Designing a minibinder for a bacterial AbiEii/AbiGii toxin family protein

The binder covers a surface of strands, loops and helices where aromatic and aliphatic side chains lie among charged ones. This surface belongs to a bacterial nucleotidyl transferase of the AbiEii/AbiGii toxin family.

Target sequence: MRKMATHDNIRFYEEILYPFQDEICHLIKNDNFYLSGGTCLSRFYYQHRYSDDLDFFYDGLNGSKEGFTIESREISKRISEKNRVEIEIDREYFKRIYVYKDKTPLKIEFVYENYKNIGDRQKHNEILIDTKQNLCANKITAIYDRKTVKDFIDLYYLMKEFNFDQAAVWAKEKMTLLDYEGLSIVFADNTLEGEVLLIKKIDINDFNIFKEKLIGQMFEYAKNSR

Starting minibinder, 88 residues: MKRVKRFDLAVFLHRNRDKLEGENRELFDYLLDLIENGKISDEQYSPIYAFSLRFLLFGGMSYDEFKEDIENYLETNDEEYLEYYSFF

The two are predicted to dock like this:
């Protein structure tokens, strides 16, 4: 479901949640982590929708598996000195915490990966942020096993800058299973799920044309990879 | 197609666990425990990932059926134990 952000939505994100996200970003203080995901894309590139969560990826090529565990725990301890922290998951390659400012929760995920970096990360607000190329690759892999409206809207913007063949090359560096059978199951119908709060209006006809074209490109790619 | 690595499967399971309910969610936790206990060899991550993805999309297997198929596959390295979804 696509909704334009209301005045109350705008106030919440711009006056409460995003300043809180910035406070957390200042506490990372570790260049082995970089901000990625929907919040990176929406806040630092396209400003097309609101985004709730912080996703920090760990550069495992320059760090280590043990480093991920130690360094993510150091970060969560530093955060806990200023805010209440609830640790939901703290496992070998993945950590999920909730951090509170008053009653406002903020979900933060720390995710290990050791894929080659695509493009050069830049620093914004004292945190490394992901590149559009890498975000595009990640979104391409994500839509193979889920049909969320947020992901397709994100790709609507990204694919104005990148064509599918280029994005597929980058996605292969992330390597998830891309098979025709699985794709036929996921896209037995093309109905998208989930919600999105839009900042910028989207022409519904243009978006639907884009969606059908992208799905077709995914099937063509899977067919040629058999 | 790149071979699925240990961290790929682990991250997939963590990120998709919340899409499951009850004992089906605990099945992904069981798989995560297998990973961390070193019960999955390098060549087994890709078949287990494919099986787990189809379980997530289709369901249809009980907890005991899924677990039994995984355990038989791990014991024998025979991918025929992972063929439940080949009939969909």
């Amino acid at each position: 479901m696509r909704k334009m952000a209301t005045h109350d939505n705008i106030r919440f994100y711009e006056e409460i949640l995003y300043p809180f996200q910035d406070e957390i970003c200042h506490l990372i203080k570790n260049d082995n982590f970089y901000l990625s995901g929907g919040t990176c894309l929406s806040r630092f590139y396209y400003q097309h929708r609101y985004s709730d969560d912080l996703d920090f990826f760990y550069d495992g090529l320059n760090g280590s598996k043990e480093g991920f565990t130690i360094e993510s725990r150091e970060i969560s301890k530093r955060i806990s000195e200023k805010n209440r922290v609830e640790i939901e998951i703290d496992r070998e390659y993945f950590k999920r915490i909730y951090v509170y400012k008053d009653k406002t929760p903020l979900k933060i995920e720390f995710v290990y990966e050791n894929y080659k970096n695509i493009g050069d990360r830049q620093k914004h607000n004292e945190i490394l942020i992901d590149t559009k190329q890498n975000l595009c690759a990640n979104k391409i892999t994500a839509i193979y096993d889920r049909k969320t409206v947020k992901d397709f809207i994100d790709l609507y913007y990204l694919m104005k800058e990148f064509n599918f063949d280029q994005a597929a090359v980058w996605a292969k560096e992330k390597m998830t299973l891309l098979d025709y059978e699985g794709l036929s199951i996921v896209f037995a119908d093309n109905t998208l799920e989930g919600e999105v709060l839009l900042i910028k209006k989207i022409d519904i006809n243009d978006f639907n044309i884009f969606k059908e074209k992208l799905i077709g490109q995914m099937f063509e790619y899977a067919k040629n990879s058999r | 197609m790149k071979r699925v690595k240990r961290f790929d499967l682990a991250v997939f399971l963590h990120r998709n666990r919340d899409k499951l309910e009850g004992e089906n969610r605990e099945l992904f936790d069981y798989l995560l425990d297998l990973i961390e206990n070193g019960k999955i060899s390098d060549e087994q991550y890709s078949p287990i990932y494919a099986f787990s993805l189809r379980f997530l999309l289709f369901g249809g297997m009980s907890y005991d059926e899924f677990k039994e198929d995984i355990e038989n596959y791990l014991e024998t390295n025979d991918e025929e134990y992972l063929e439940y979804y080949s009939f969909f």

Nothing here is measured; every structure and outcome is computed. Each design modifies the best design so far, and all substitutions are in the binder.

1. What happens to binding when the binder carries L56F? Leu56, in helix 3, has no lasting target contact. Prediction: Binding probably stays level. The phenylalanine only grazes the target's Asp145, so the larger side chain seems to bury little. The starting design stays.

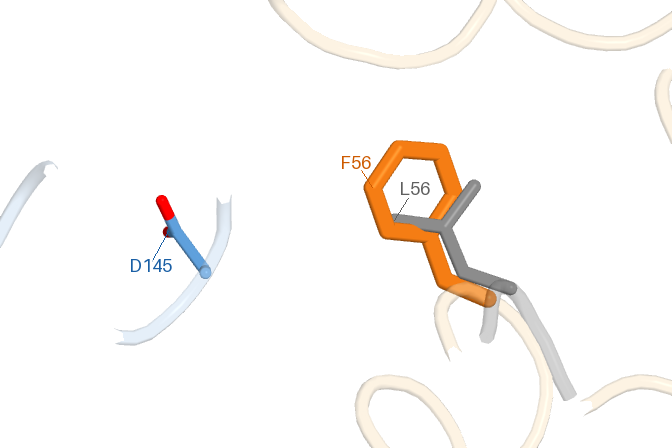
L56F beside target Asp145, with the old side chain gray, the new one orange and the target's residues blue. Dashes in these pictures mark polar contacts in a single prediction; the discussion ignores those that don't recur across predictions.

2. How would binding shift if the binder took on S41K and R54Y? Ser41, in a loop, has no regular target partner, while Arg54, in helix 3, forms a salt bridge with target Asp179. Prediction: It would probably strengthen. Lys41 also finds no partner, but Tyr54 rests against target Ile185, and binder Phe12 now meets target Asp145. Nonpolar packing may be worth more here than the salt bridge, though the substitutions are not tested separately. Both carry forward.

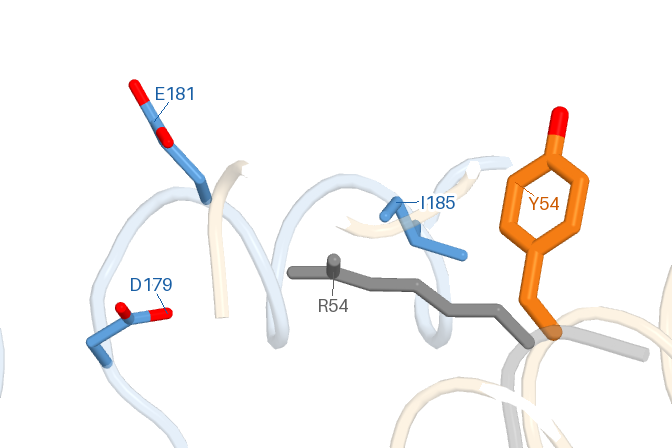
R54Y with target Asp179, Glu181 and Ile185.

3. Gain, loss or no change from F7Y and F12N? In helix 1, Phe7 nestles among target Tyr93 and Tyr112 through Tyr115, while Phe12 touches target Asp145. Prediction: A large loss. No reliable bound arrangement emerges, so the new contacts are unknown. Both substitutions add polar groups, which may be costly to bury, but either could be responsible.

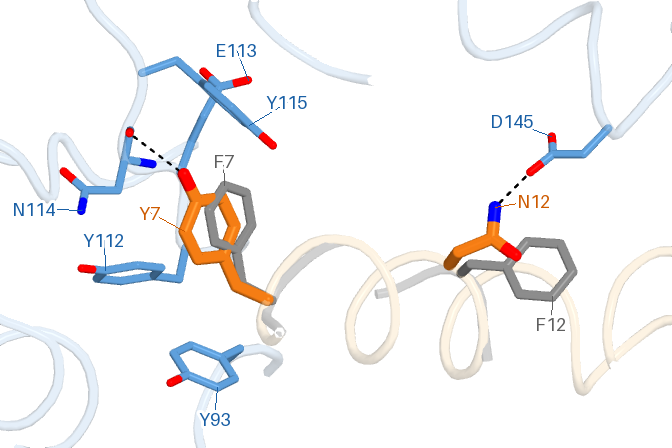
F7Y and F12N with target Tyr93, Tyr112 through Tyr115, and Asp145.

4. Up, down or flat: how does E36T affect binding? Glu36, in helix 2, forms a salt bridge with target Arg91 and lies against the like-charged target Glu92. Prediction: Down, sharply. Thr36 hydrogen-bonds to Arg91, but a short, neutral side chain apparently cannot replace the charge pairing. Binder Met1 also loses touch with target Leu178.

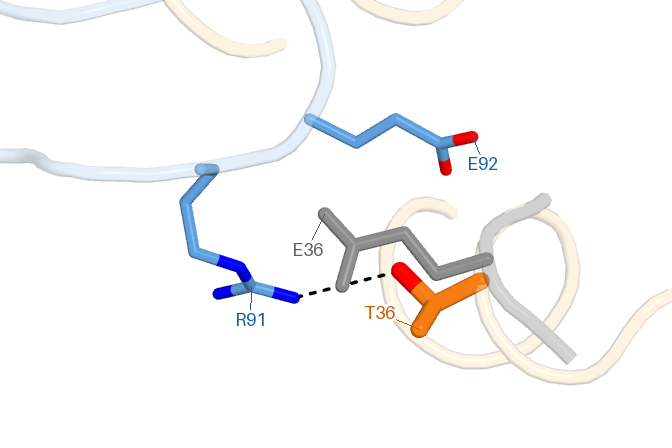
E36T with target Arg91 and Glu92.

5. What is the expected binding outcome of D8E? Asp8, in helix 1, hydrogen-bonds to target Tyr115 and touches both it and Met175. Prediction: Probably improved binding. Glu8 keeps the Tyr115 interactions as the binder shifts position, bringing its Phe88 onto target Thr176 and its Arg15 away from target Arg146. The longer side chain may permit a fit with less repulsion, despite some lost packing. D8E carries forward.

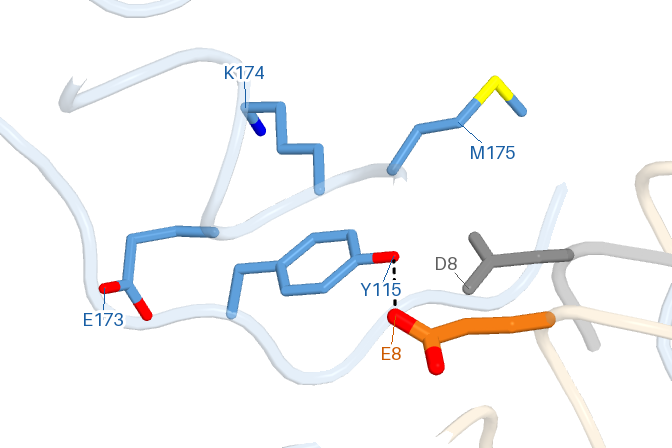
D8E with target Tyr115, Glu173, Lys174 and Met175.

6. Would the K5R variant bind less well than the best design so far? Lys5, in a loop, hydrogen-bonds to target Asn114. Prediction: No, about as well. Arg5 bonds to the backbone of Asn114, so one long, positive donor seems to serve much like another. Lys5 stays.

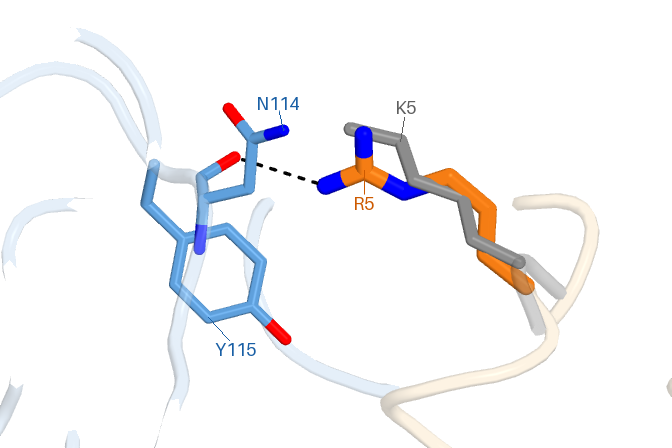
K5R with target Asn114 and Tyr115.

7. What happens to binding when the binder carries F58M and F87E? Phe58, in helix 3, leans on target Ile185, and Phe87, in a loop, on target Glu181. Prediction: Binding probably stays level. Met58 still covers Ile185, while Glu87 has no stable contact. New packing elsewhere against target Met175 and Leu178 may offset what is lost. Neither substitution is kept.

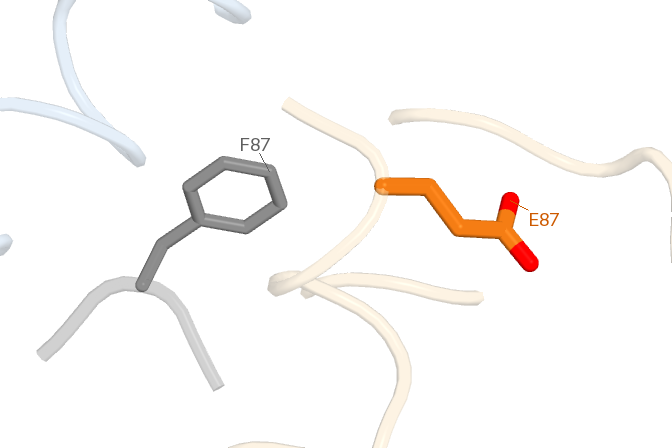
F87E, with the old binder laid onto the new pose and no target residue close enough to draw.

8. How would binding shift if the binder took on D18S and D33K? Asp18, in helix 1, forms a salt bridge with target Arg96, as Asp33, in helix 2, does with target Arg91. Prediction: It would likely weaken greatly. The binder can no longer be placed with confidence. Removing both acids and putting a positive charge near Arg91 plausibly spoils the charge match, though each substitution's share is unknown.

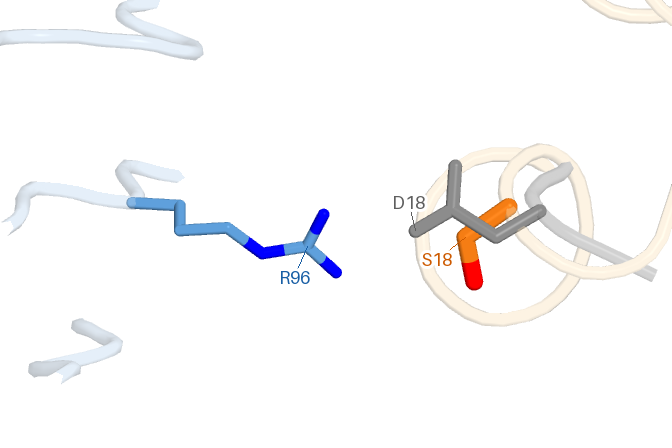
D18S with target Arg96, the variant laid onto the earlier design's pose.

9. Gain, loss or no change from L32F and F88L? Leu32, in helix 2, just brushes target Arg91, and the terminal Phe88 sits against target Thr176. Prediction: Loss. Phe32 presses on target Arg91 and Glu92, Leu88 moves to target Ile185, and further contacts form elsewhere. These contacts do not explain the decline.

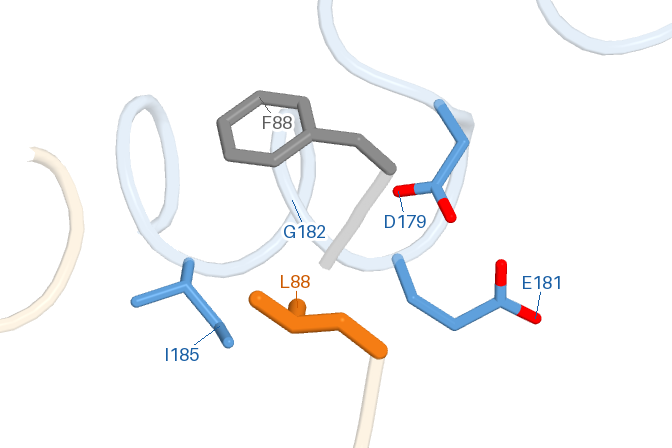
F88L with target Asp179, Glu181, Gly182 and Ile185, the old binder laid onto the new pose.

10. Up, down or flat: how does H14L affect binding? His14, in helix 1, lies against the target's strand residues Arg91 and Phe94. Prediction: Down. Leu14 touches the same residues, but packing disappears between binder Glu36 and target Glu92, and between binder Leu57 and target Val186. The branched side chain may fit less comfortably than the flat ring.

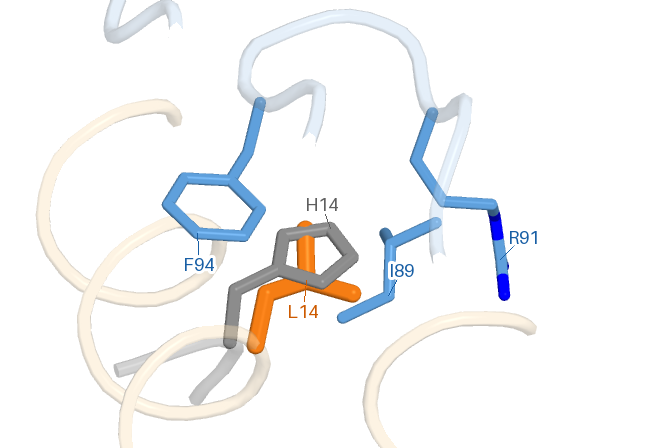
H14L with target Ile89, Arg91 and Phe94.

11. What is the expected binding outcome of A10P and D33S? Ala10, in helix 1, touches target Tyr93, and Asp33 pairs with target Arg91. Prediction: Probably diminished binding. Pro10 still meets Tyr93, but Ser33 engages nothing on the target, and binder Arg6 lets go of target Glu92 and Tyr93. Proline may distort the helix, the missing acid may matter, or both.

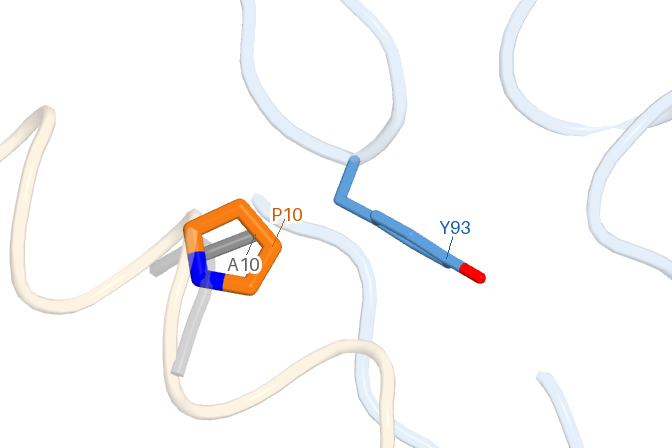
A10P with target Tyr93.

12. Would the H14A variant bind less well than the best design so far? His14 rests on target Arg91 and Phe94. Prediction: No, it would bind better. Ala14 keeps those contacts, binder Glu8 and Val11 reach target Met175 and Tyr93 respectively, and binder Arg15 pairs with target Asp55. Some of these gains also appear with leucine, so contacts alone do not explain the difference; a small side chain may let the helix settle more easily. H14A carries forward.

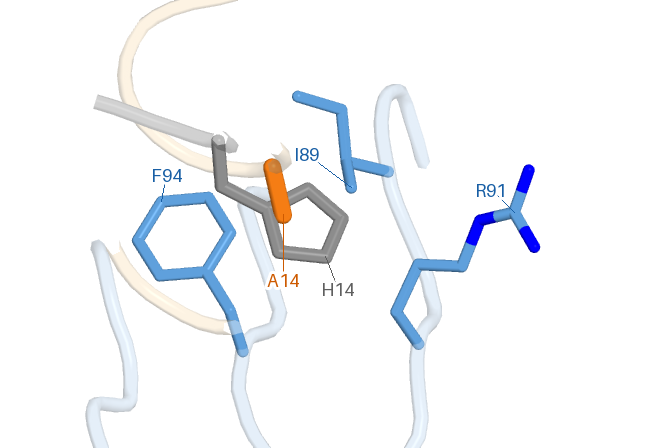
H14A with target Ile89, Arg91 and Phe94.

13. What happens to binding when the binder carries K19E and Y54L? Lys19, in helix 1, lies near the like-charged target Arg146. Tyr54 now covers target Leu178 and Gly182 and hydrogen-bonds to Asp179 and the Gly182 backbone. Prediction: Binding probably stays level. Glu19 has no lasting partner, and Leu54 meets target Ile185. Nonpolar packing and reduced repulsion may balance the lost hydrogen bonds. Neither substitution is kept.

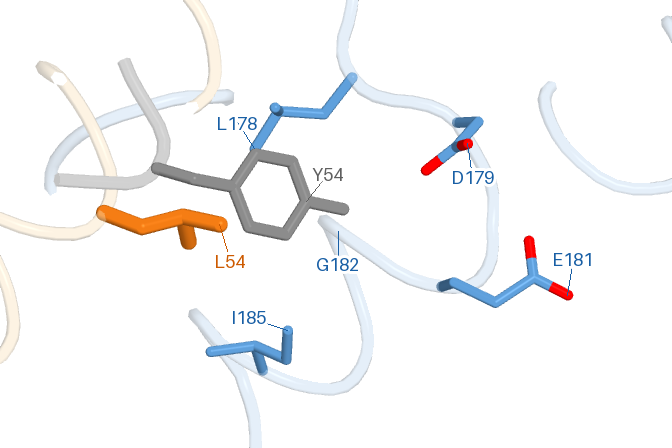
Y54L with target Leu178, Asp179, Gly182 and Ile185.

14. How would binding shift if the binder took on Y54R and F58M? Tyr54 engages target Leu178, Asp179 and Gly182, while Phe58 spans target Gly182, Ile185 and Val186. Prediction: It would likely weaken. Arg54 holds no stable contact, and Met58 retains only Ile185. Since F58M is tolerated in design 7, arginine is the likelier cause, although the backgrounds differ.

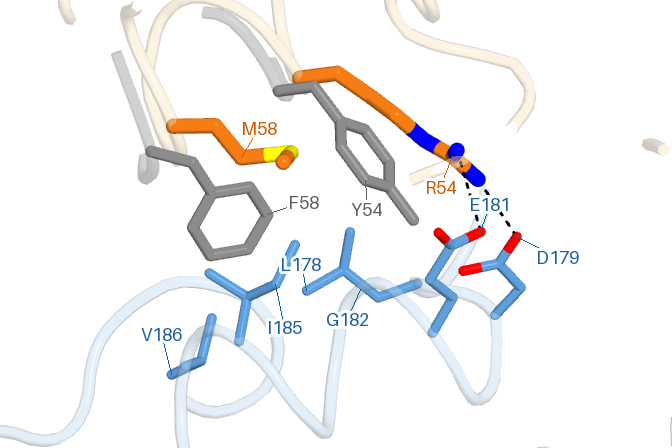
Y54R and F58M with target Leu178, Asp179, Gly182, Ile185 and Val186.

15. Gain, loss or no change from F7M and F58Q? Phe7 sits among target Tyr93 and Tyr112 through Tyr115, and Phe58 covers target Gly182, Ile185 and Val186. Prediction: Loss. Met7 keeps the same neighbors, whereas Gln58 disengages. Polar glutamine probably suits that greasy patch poorly, and losing the ring at position 7 may also count.

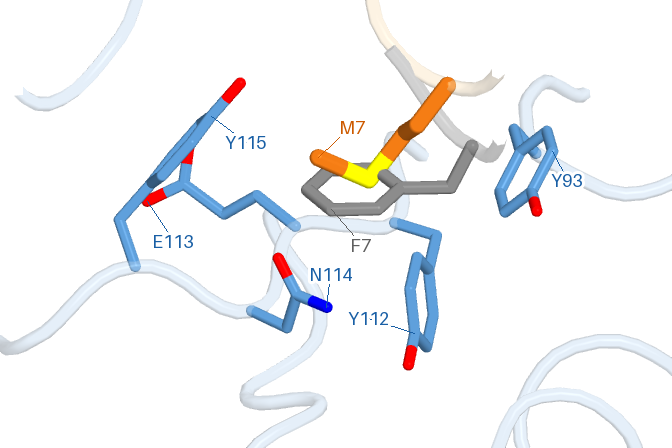
F7M with target Tyr93 and Tyr112 through Tyr115.

Which design is best overall? Design 12, carrying D8E, H14A, S41K and R54Y, is predicted to bind far better than the start, with a confidently modelled interface.

Final sequence: MKRVKRFELAVFLARNRDKLEGENRELFDYLLDLIENGKIKDEQYSPIYAFSLYFLLFGGMSYDEFKEDIENYLETNDEEYLEYYSFF

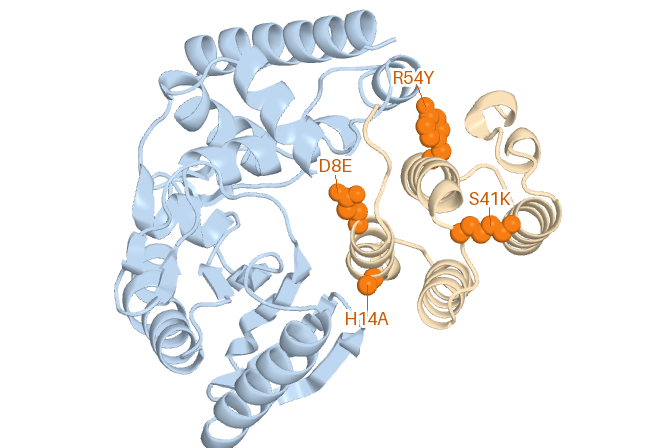
The final complex, with the target pale blue, the binder pale orange and the side chains that differ from the start as orange spheres.

What does this target want from a binder? In helix 1, the predictions favor phenylalanine at position 7 among the target's tyrosines, glutamate at 8 to bond with target Tyr115, and a small alanine at 14 against target Arg91 and Phe94. They favor acids facing the target's arginines: Asp18 toward Arg96, and Asp33 and Glu36 toward Arg91, with Glu36 the only one tested alone. In helix 3, they favor largely nonpolar side chains over the target's surface from Leu178 to Val186: tyrosine or leucine at 54, and phenylalanine or methionine at 58.

The predictions disfavor leucine at 14 and threonine at 36. On the weaker evidence of paired substitutions, they also argue against added polarity at 7, 12 or 58, proline at 10, arginine at 54, removal of the acids at 18 and 33, and L32F combined with F88L.